Design review: a minibinder against a SiaC family protein

The starting design is a 94-residue helical minibinder, set against a SiaC family regulatory phosphoprotein domain-containing protein from unclassified Flavobacteriales, possibly one domain of a longer chain. Every structure and binding outcome here is computed, not measured.

Target sequence: MMKKFELKGSQKEPKLVLDLRNGSIKILGRSTMVNPHDFYSSVLKLVDDYCKQPLKKSFLMIDLEYYNTLSVKYLLRITELISKINLKEGYEIKINWYFDAEEIGIAEDIKLISEIIQFKINAIEHEYEFA

Starting design: NKSKFTKKEAGEVIAKGLPFVAAAREEMKKIKMTKEDLRRTKFLLAIILTLVEDIAKDVQNLTETKAKIIGRRMKKIPELIEKAKRLNALGLIN

Predicted starting complex, target first:
């Protein structure tokens, strides 16, 4: 099993970092693909495989500057899939979803997804230093 | 362990949800909405469509766990539809 796996990302595709040394999965950047199916099918496959033999403590980070409407179903499916790790006795998964504090509607989106999958998603405001 | 729905009821939810999303998307092209209301409405419609698609897939191969999830989502879909309608109505206010 590889210790670390990356999908590099682009201007339209998120970067994916799966780190098996510490059980972390990170989805970073921008998600503005016109056809997100191929990218997110790959991500879902990787997450599903990880969930078969996860570490005792797992972590999902979502930090997207922007995501388009076509990405929404995949973000829902990814968070739902990985949340099932918490159903395994002795296992835990924490889901942190970062958003810009000025985009309060994103926090509401995160809350709705959390309600739908019946699992807590921590909506975390980006911290910025003021000049 | 009885399901809280029948396949007919699930079919009725699907048959209402898909046309609603399609009609709402067409209506949004014709009306002025704030950027945020447009974003929120698009998000809700995407969620509704995803839930409908997942129900349609899962009713073909039910398990006890899937039936429980479907039952909850069948209740959630009307709530989301109503929320989307209210945002769409607010978008008509100029």
């Amino acid at each position: 099993m590889m210790k670390k796996f990356e999908l590099k990302g682009s201007q339209k595709e998120p970067k994916l970092v799966l780190d098996l040394r510490n059980g972390s999965i990170k989805i970073l950047g921008r998600s503005t693909m016109v056809n997100p199916h191929d990218f997110y099918s790959s991500v879902l496959k990787l997450v599903d495989d990880y969930c078969k033999q996860p570490l005792k403590k797992s972590f999902l980070m979502i930090d997207l500057e922007y995501y388009n409407t076509l990405s929404v179903k995949y973000l829902l499916r990814i968070t739902e899939l990985i949340s099932k790790i918490n159903l395994k006795e002795g296992y835990e998964i924490k889901i942190n979803w970062y958003f810009d504090a000025e985009e309060i509607g994103i926090a509401e989106d995160i809350k709705l997804i959390s309600e739908i999958i019946q699992f807590k998603i921590n909506a975390i405001e980006h911290e910025y230093e003021f000049a | 362990n009885k399901s809280k729905f029948t396949k007919k009821e699930a079919g009725e939810v699907i048959a209402k949800g898909l046309p609603f999303v399609a009609a709402a998307r067409e209506e949004m092209k014709k009306i002025k909405m704030t950027k945020e209301d447009l974003r929120r409405t698009k998000f809700l419609l995407a969620i509704i469509l995803t839930l409908v698609e997942d129900i349609a897939k899962d009713v073909q191969n039910l398990t006890e766990t899937k039936a429980k999830i479907i039952g909850r989502r069948m209740k959630k879909i009307p709530e989301l539809i109503e929320k989307a309608k209210r945002l769409n109505a607010l978008g008509l206010i100029n």

The binder lays its second and third helices across a mostly helical face of the target. Binder Phe43, Ala46, Ile47 and Thr50 cover a hydrophobic patch formed by target Val72, Leu76, Leu112, Ile113 and Ile116. Salt bridges ring this patch, reaching target Glu108, Asp109, Glu115, Glu80, Lys73 and Arg77.

Each trial mutates the incumbent, the best design so far, and its mutations carry forward only if it takes the incumbent's place. Mutated residues always belong to the binder.

Trial 1. Lys42→Ala + Phe43→Leu + Arg72→Gln + Leu80→Val. Lys42 grazes target Thr69, and Phe43 nestles among target Val72, Asp109, Leu112 and Ile113. Arg72 hydrogen-bonds to target Gln118, and Leu80 rests on target Leu112. Versus the incumbent, this variant is predicted to bind far worse. It finds no reliable placement. All four side chains shrink, which may leave the interface underfilled.

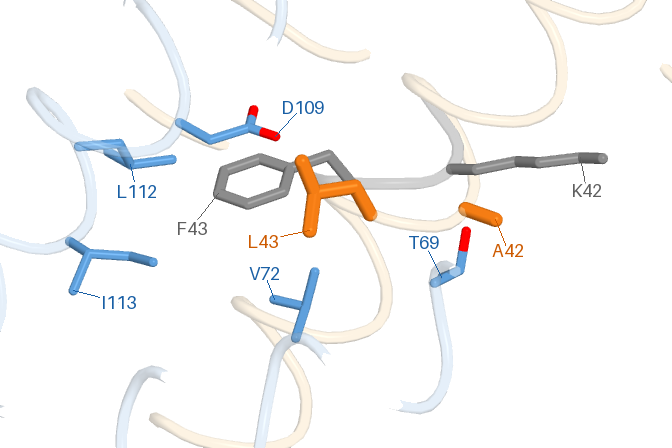
Phe43→Leu and Lys42→Ala beside target Thr69, Val72, Asp109, Leu112 and Ile113, with old side chains gray, new ones orange and target residues blue. Here and below, any dashes link polar atoms that lie close in one sampled model; a bond that most other predictions lack is treated as absent in the text.

Trial 2. Arg39→Asn + Phe43→Arg + Ile47→Phe + Asp54→Ser. Arg39 hydrogen-bonds to the target's Gly105 backbone and pairs with its Asp109. Phe43 and Ile47 share target Val72, while Asp54 pairs with target Arg77. For this binder, predicted association is strongly disfavored relative to the incumbent. Its position is uncertain, plausibly because salt bridges disappear while a charge enters the hydrophobic patch.

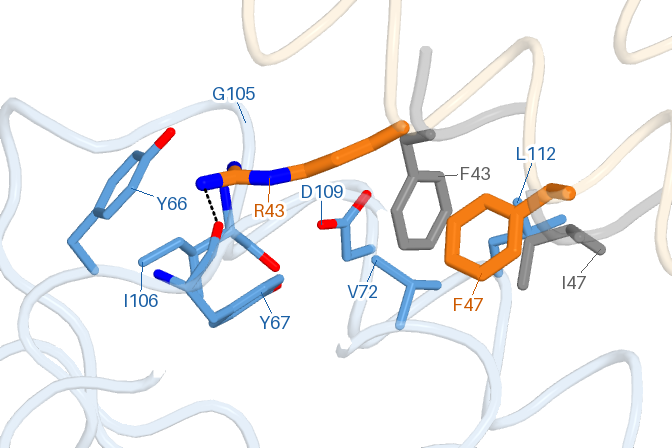
Phe43→Arg and Ile47→Phe near target Tyr66, Tyr67, Val72, Asp109 and Leu112.

Trial 3. Phe43→Leu + Ala46→Ile + Arg72→Lys. Phe43 and Ala46 both sit against target Val72, and Arg72 holds target Gln118. The predicted call: far worse. Leu43 keeps target Val72 and Asp109 but misses Leu112 and Ile113. Ile46 meets target Thr69 and Leu70 instead of Val72, and Lys72 only brushes target Gln118. Leucine seems unable to span the patch as the aromatic ring does, though the other mutations may contribute.

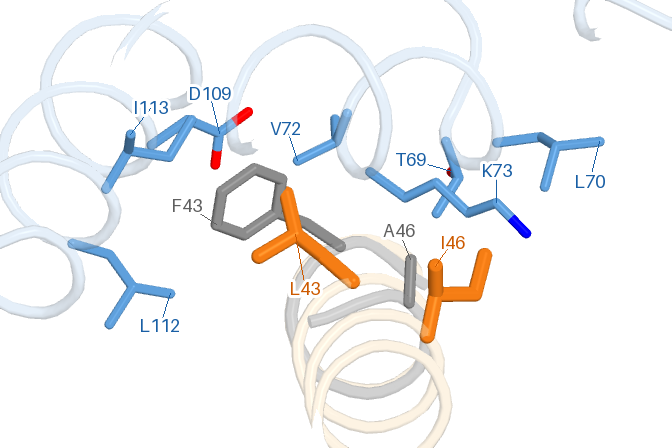
Phe43→Leu and Ala46→Ile among target Thr69, Leu70, Val72, Asp109, Leu112 and Ile113.

Trial 4. Arg40→Phe + Phe43→Leu + Arg73→Gly + Lys76→Pro. Phe43 occupies the patch, and Arg40, Arg73 and Lys76 pair with target Glu108, Glu80 and Glu115 respectively. Modelled binding is far weaker than the incumbent's. No dependable pose emerges. Besides removing positive charges, the set puts glycine and proline into the third helix, which they may destabilize.

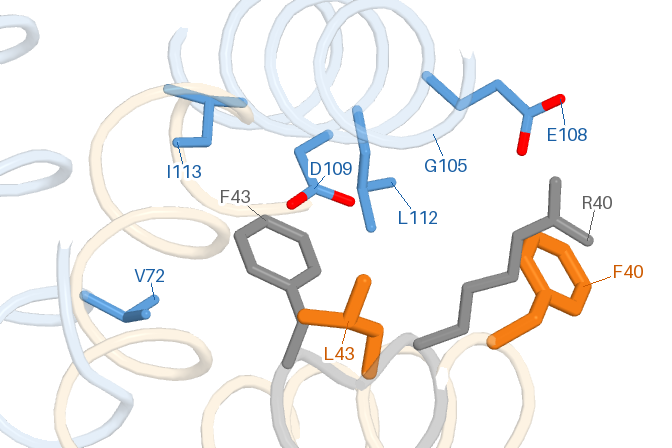
Phe43→Leu and Arg40→Phe, overlaid on the earlier pose, near target Val72, Glu108, Asp109, Leu112 and Ile113.

Trial 5. Phe43→Leu + Leu51→Tyr + Asp54→Phe + Arg73→Ile. Phe43 lies in the patch and Leu51 skims target Leu76 and Ile116. Asp54 and Arg73 pair with target Arg77 and Glu80 respectively. Association is computed to be heavily disfavored. The binder shifts, and Tyr51 settles against target Leu76 and Ile116, but Leu43 again misses target Leu112 and Ile113. Phe54 and Ile73 find no lasting partner. The tyrosine's added contact apparently cannot offset these losses.

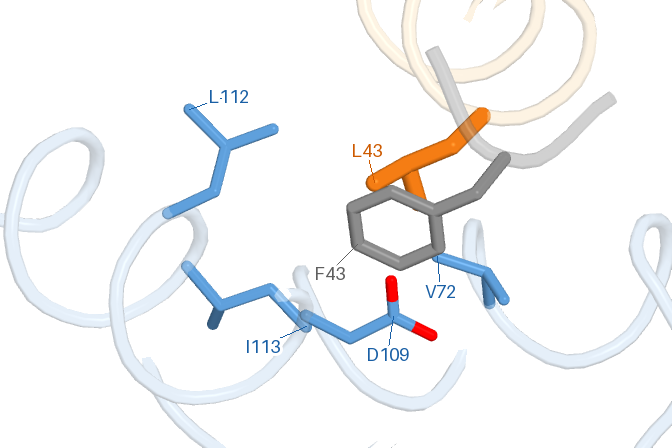
Phe43→Leu beside target Val72, Asp109, Leu112 and Ile113.

Trial 6. Arg39→Glu + Phe43→Leu + Arg72→Ser. The original residues engage the target's Gly105 and Asp109, its hydrophobic patch and its Gln118, in that order. The call, as predicted: far worse. The binder cannot be placed with confidence. Glu39 would face target Asp109 with a like charge, a probable penalty on top of the smaller residues at 43 and 72.

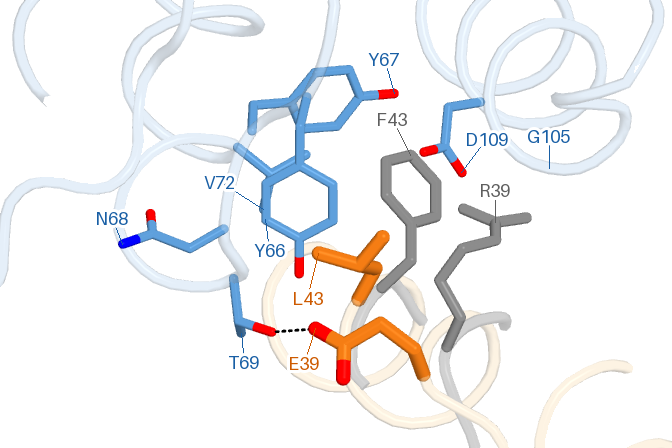
Phe43→Leu and Arg39→Glu near target Tyr67, Thr69, Val72, Gly105 and Asp109.

Trial 7. Arg40→Glu + Phe43→Met + Leu51→Lys + Lys76→Val. Arg40 and Lys76 pair with target Glu108 and Glu115, Phe43 fills the patch, and Leu51 lies at its edge. Against the incumbent, the variant is expected to bind much worse. Its pose is unresolved. An acid beside target Glu108 and a charge beside target Leu76 and Ile116 are both plausible liabilities.

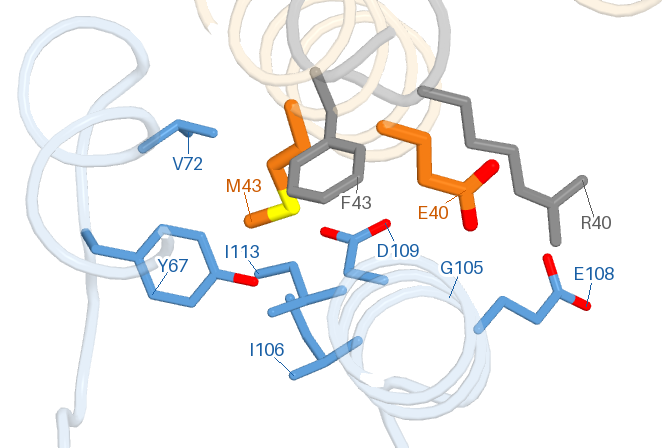
Phe43→Met and Arg40→Glu, overlaid on the earlier pose, near target Val72, Glu108, Asp109 and Ile113.

Trial 8. Arg40→Lys + Lys42→Arg + Thr65→Arg + Glu82→Ala. Arg40 pairs with target Glu108 and Lys42 grazes target Thr69, while Thr65 and Glu82 have no lasting target contact. For this binder, predicted association is favored, and it becomes the incumbent. Lys40 retains the salt bridge, Arg42 still grazes target Thr69, Arg65 brushes target Leu87, and Ala82 stays clear. These contacts explain little. A more positive binder may suit the target's acidic residues, but no single mutation can be credited.

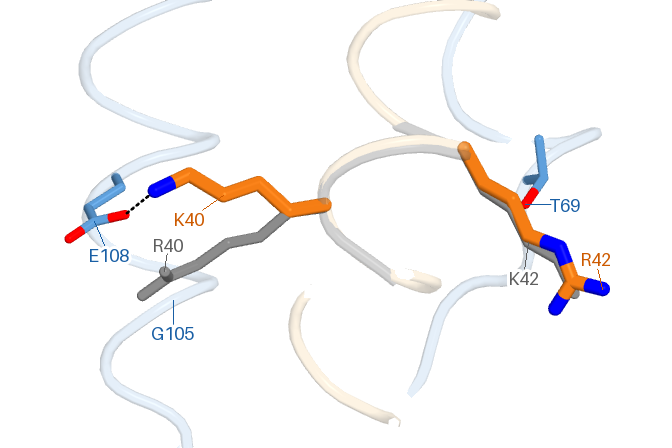
Arg40→Lys and Lys42→Arg beside target Thr69, Gly105 and Glu108.

Trial 9. Arg42→Tyr + Phe43→Ile + Ile47→Leu + Arg73→Ser. Arg42 lightly touches target Thr69, Phe43 spans the patch, Ile47 lies against target Val72 and Ile116, and Arg73 pairs with target Glu80. The predicted call: far worse. No trustworthy pose results. Positions 43 and 47 stay hydrophobic, so the patch may demand a particular shape as well as nonpolar chemistry.

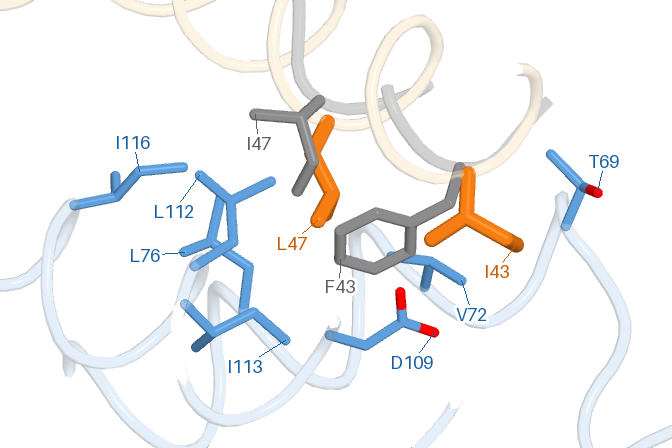
Phe43→Ile and Ile47→Leu among target Val72, Leu76, Leu112, Ile113 and Ile116.

Trial 10. Leu62→Glu + Arg73→Ala + Pro78→Ser. Arg73 pairs with target Glu80, while Leu62 and Pro78 make no steady contact. Versus the incumbent, the variant is predicted to bind better, and it takes over. Glu62 just reaches target Gln118, and Ala73 and Ser78 have no partner, so the bridge to target Glu80 appears dispensable. Binder Lys40 gains a hydrogen bond to the target's Gly105 backbone, and binder Ile47 and Leu51 settle onto target Leu112 and Ile116 respectively, although binder Phe43 leaves target Leu112. Removing a proline may let the third helix seat better, but that mutation is not tested alone.

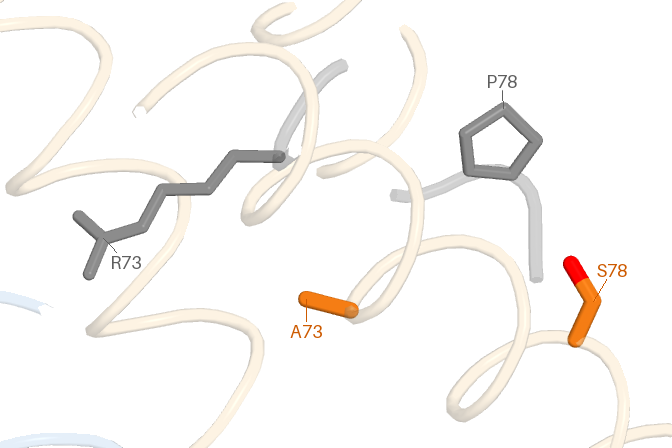
Arg73→Ala and Pro78→Ser, with the old binder overlaid on the new pose and no target residue near enough to draw.

Trial 11. Glu36→Gln + Phe43→Met + Leu44→Ile + Glu62→Arg. Glu36 sits near the like-charged target Glu103, and Phe43 touches target Val72, Asp109 and Ile113. Leu44 and Glu62 skim target Leu112 and Gln118 respectively. Modelled association is strongly disfavored relative to the incumbent. Met43 gives up target Ile113 and reaches toward Tyr67 and Thr69, while the other new residues make no steady contact. Binder Lys40 loses target Gly105 and Asp109. A flexible methionine may hold this end of the helix less precisely than the ring.

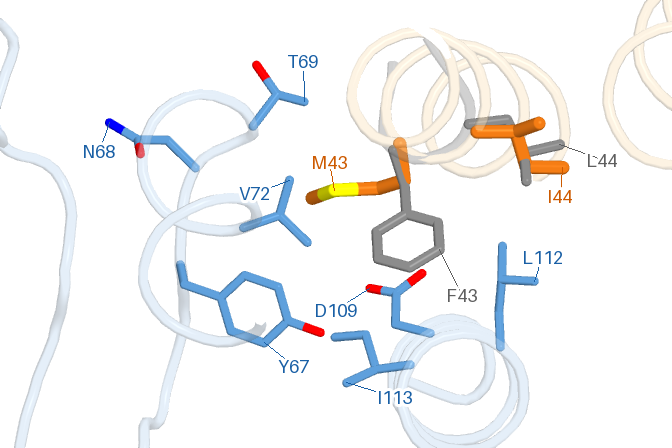
Phe43→Met and Leu44→Ile near target Tyr67, Thr69, Val72, Asp109, Leu112 and Ile113.

Trial 12. Leu51→Asn + Glu53→Asp + Arg65→Tyr. Leu51 rests on target Ile116, and Glu53 pairs with target Lys73 and Arg77. In this incumbent, Arg65 hydrogen-bonds to target Gln118 and the backbone of target Glu115 and Ile116. The computed call: worse. The binder shifts, Tyr65 lies against target Leu76, Arg77 and Glu80, and Asn51 and Asp53 have no steady partners. Aspartate may be too short to keep the salt bridges, and tyrosine cannot reproduce arginine's array of hydrogen-bond donors.

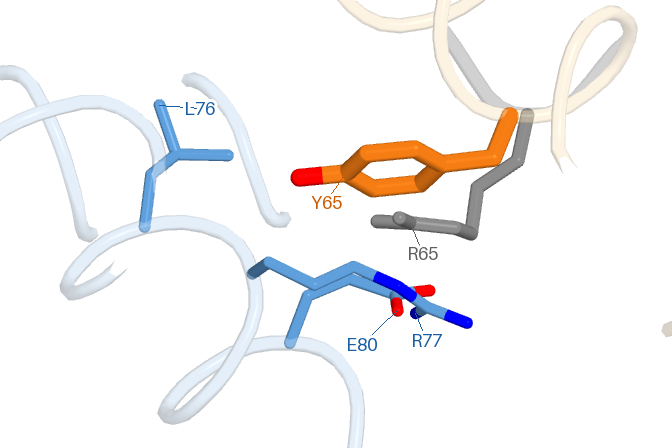
Arg65→Tyr beside target Leu76, Arg77 and Glu80, with the old binder overlaid on the new pose.

Trial 13. Arg42→Lys + Thr50→Ser + Leu51→Met. Arg42 leans on target Thr69, Thr50 on target Lys73 and Leu76, and Leu51 on target Ile116. Predicted binding is far weaker than the incumbent's. The pose moves and Lys42 loses contact. Ser50 hydrogen-bonds to target Lys73 but leaves Leu76, and Met51 trades target Ile116 for glancing contact with Leu76 and Arg77. These conservative swaps likely cost close nonpolar fit that the new hydrogen bond does not repay.

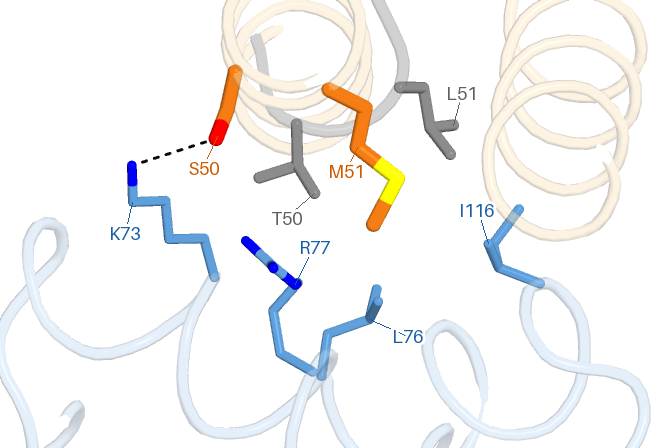
Thr50→Ser and Leu51→Met near target Lys73, Leu76, Arg77 and Ile116.

Trial 14. Glu36→Tyr + Arg39→Asn + Arg65→Gln. Glu36 lies near target Glu103, Arg39 engages target Gly105, Ile106 and Asp109, and Arg65 holds target Glu115, Ile116 and Gln118. For this binder, association is expected to be heavily disfavored. Its placement is unreliable. Shorter, neutral amides probably cannot replace the arginines that fasten opposite ends of the site.

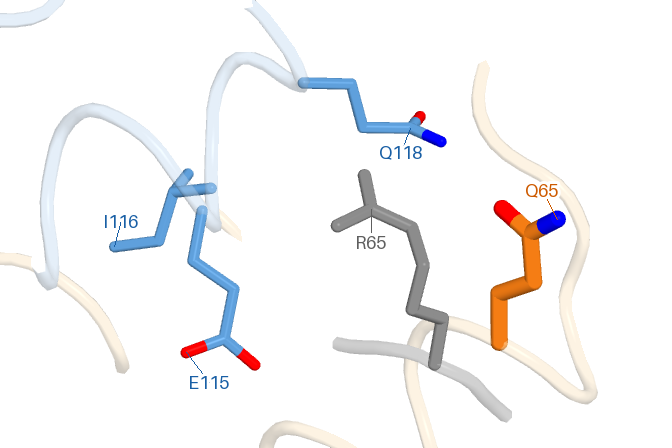
Arg65→Gln, overlaid on the earlier pose, beside target Glu115, Ile116 and Gln118.

Trial 15. Phe43→Val + Ala46→Gln + Ile69→Tyr. Phe43 and Ala46 meet target Val72, and Ile69 lies against target Glu115 and Ile116. The predicted call: far worse. The complex has no well-defined arrangement. Valine may leave a gap, while glutamine and tyrosine may crowd snug positions.

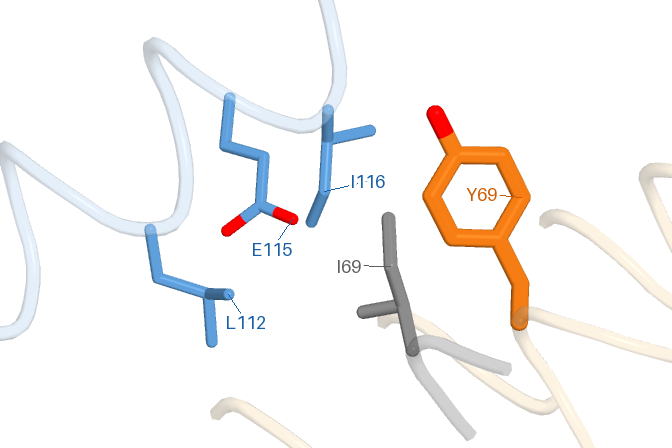
Ile69→Tyr, overlaid on the earlier pose, near target Leu112, Glu115 and Ile116.

Trial 16. Ala10→Asn + Lys40→Ala + Thr50→Val. Ala10, in the first helix, has no steady target contact. Lys40 engages the target's Gly105 backbone, Glu108 and Asp109, and Thr50 touches target Lys73 and Leu76. Versus the incumbent, the variant is predicted to bind far worse. No convincing pose appears. Losing the lysine's charge is the likeliest cause, though the loss of threonine's hydroxyl may also matter.

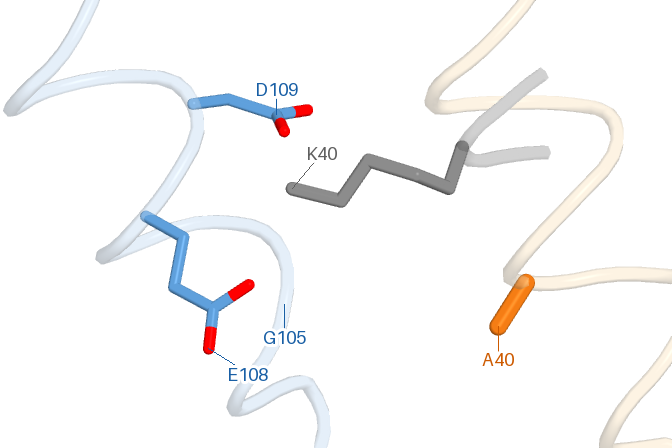
Lys40→Ala, overlaid on the earlier pose, beside target Gly105, Glu108 and Asp109.

Trial 17. Ala46→His + Thr50→Tyr + Ile69→Trp + Arg72→Ser. Ala46 touches target Val72, Thr50 target Lys73 and Leu76, and Ile69 target Glu115 and Ile116. Arg72 now pairs with target Glu115. Computed association is strongly disfavored. The binder's position is again uncertain. Bulky rings at close-fitting positions may push the helices off the target, and serine cannot keep the salt bridge.

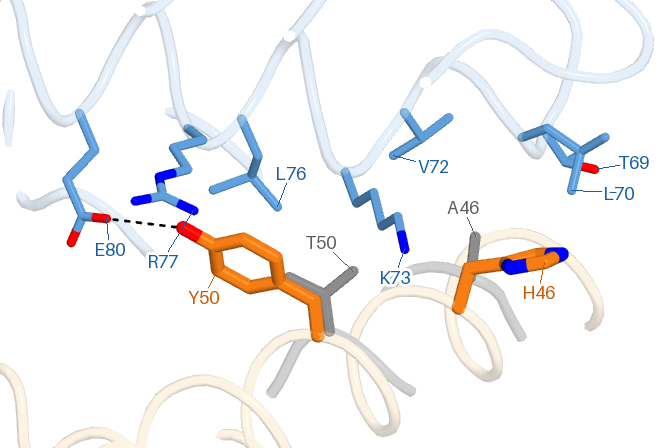
Thr50→Tyr and Ala46→His near target Thr69, Val72, Lys73, Leu76 and Arg77.

Trial 18. Lys40→Thr + Leu51→Gly + Glu53→Lys + Ile69→Val. Lys40 pairs with target Glu108 and Asp109, Glu53 pairs with target Lys73 and Arg77, and Leu51 and Ile69 share target Ile116. The call, as modelled: far worse. No settled pose is found. Lys53 would face like charges, while the other mutations presumably strip away salt bridges and hydrophobic cover.

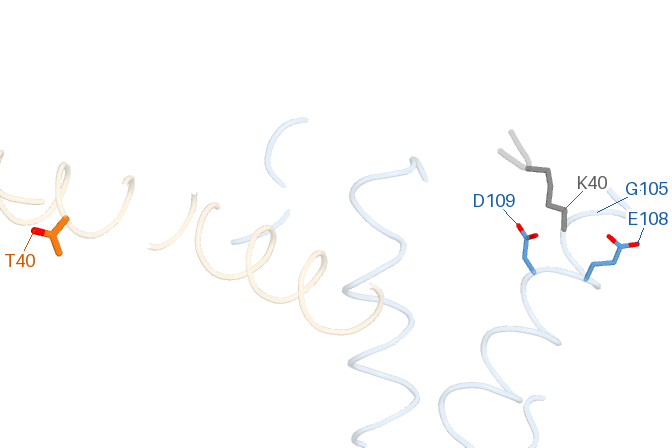
Lys40→Thr, overlaid on the earlier pose, beside target Gly105, Glu108 and Asp109.

The best design is that of trial 10, carrying Arg40→Lys + Lys42→Arg + Leu62→Glu + Thr65→Arg + Arg73→Ala + Pro78→Ser + Glu82→Ala. It is predicted to bind far better than the start, and its interface is modelled with confidence.

Final design: NKSKFTKKEAGEVIAKGLPFVAAAREEMKKIKMTKEDLRKTRFLLAIILTLVEDIAKDVQNETERKAKIIGRAMKKISELIAKAKRLNALGLIN

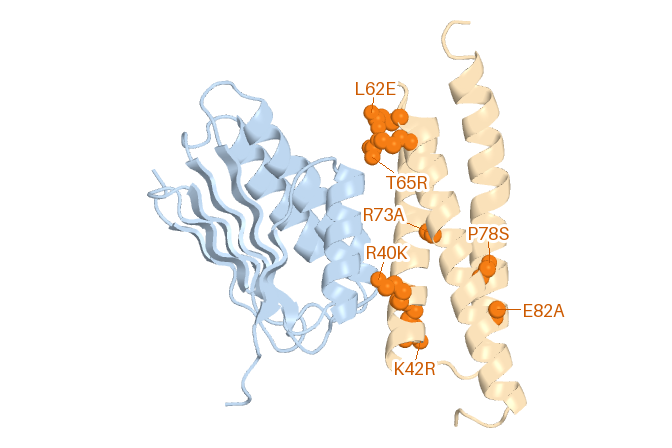
The final complex, target in pale blue and binder in pale orange, with side chains that differ from the start as orange spheres.

Since every trial combines mutations, the preferences at single positions are inferences. The predictions favor a closely fitted hydrophobic center, with binder Phe43 against target Val72 and Ile113, a small Ala46 beside target Val72, and Thr50 against target Lys73 and Leu76. Binder Ile47, Leu51 and Ile69 supply branched nonpolar side chains around target Ile116. Every variant that replaces Phe43 is predicted to bind far worse.

Around that center, the predictions favor long, complementary charges. Binder Arg39 and Lys40 serve the target's Gly105 backbone and its acidic Glu108 and Asp109. Binder Arg65 and Arg72 hold the stretch from target Glu115 to Gln118, and binder Glu53 and Asp54 answer target Lys73 and Arg77. The salt bridge from binder position 73 to target Glu80 can be spared. The predictions argue against acidic or neutral residues at binder positions 39 and 40, added bulk at 46, 50 and 69, and shortening or reversing the acid at 53.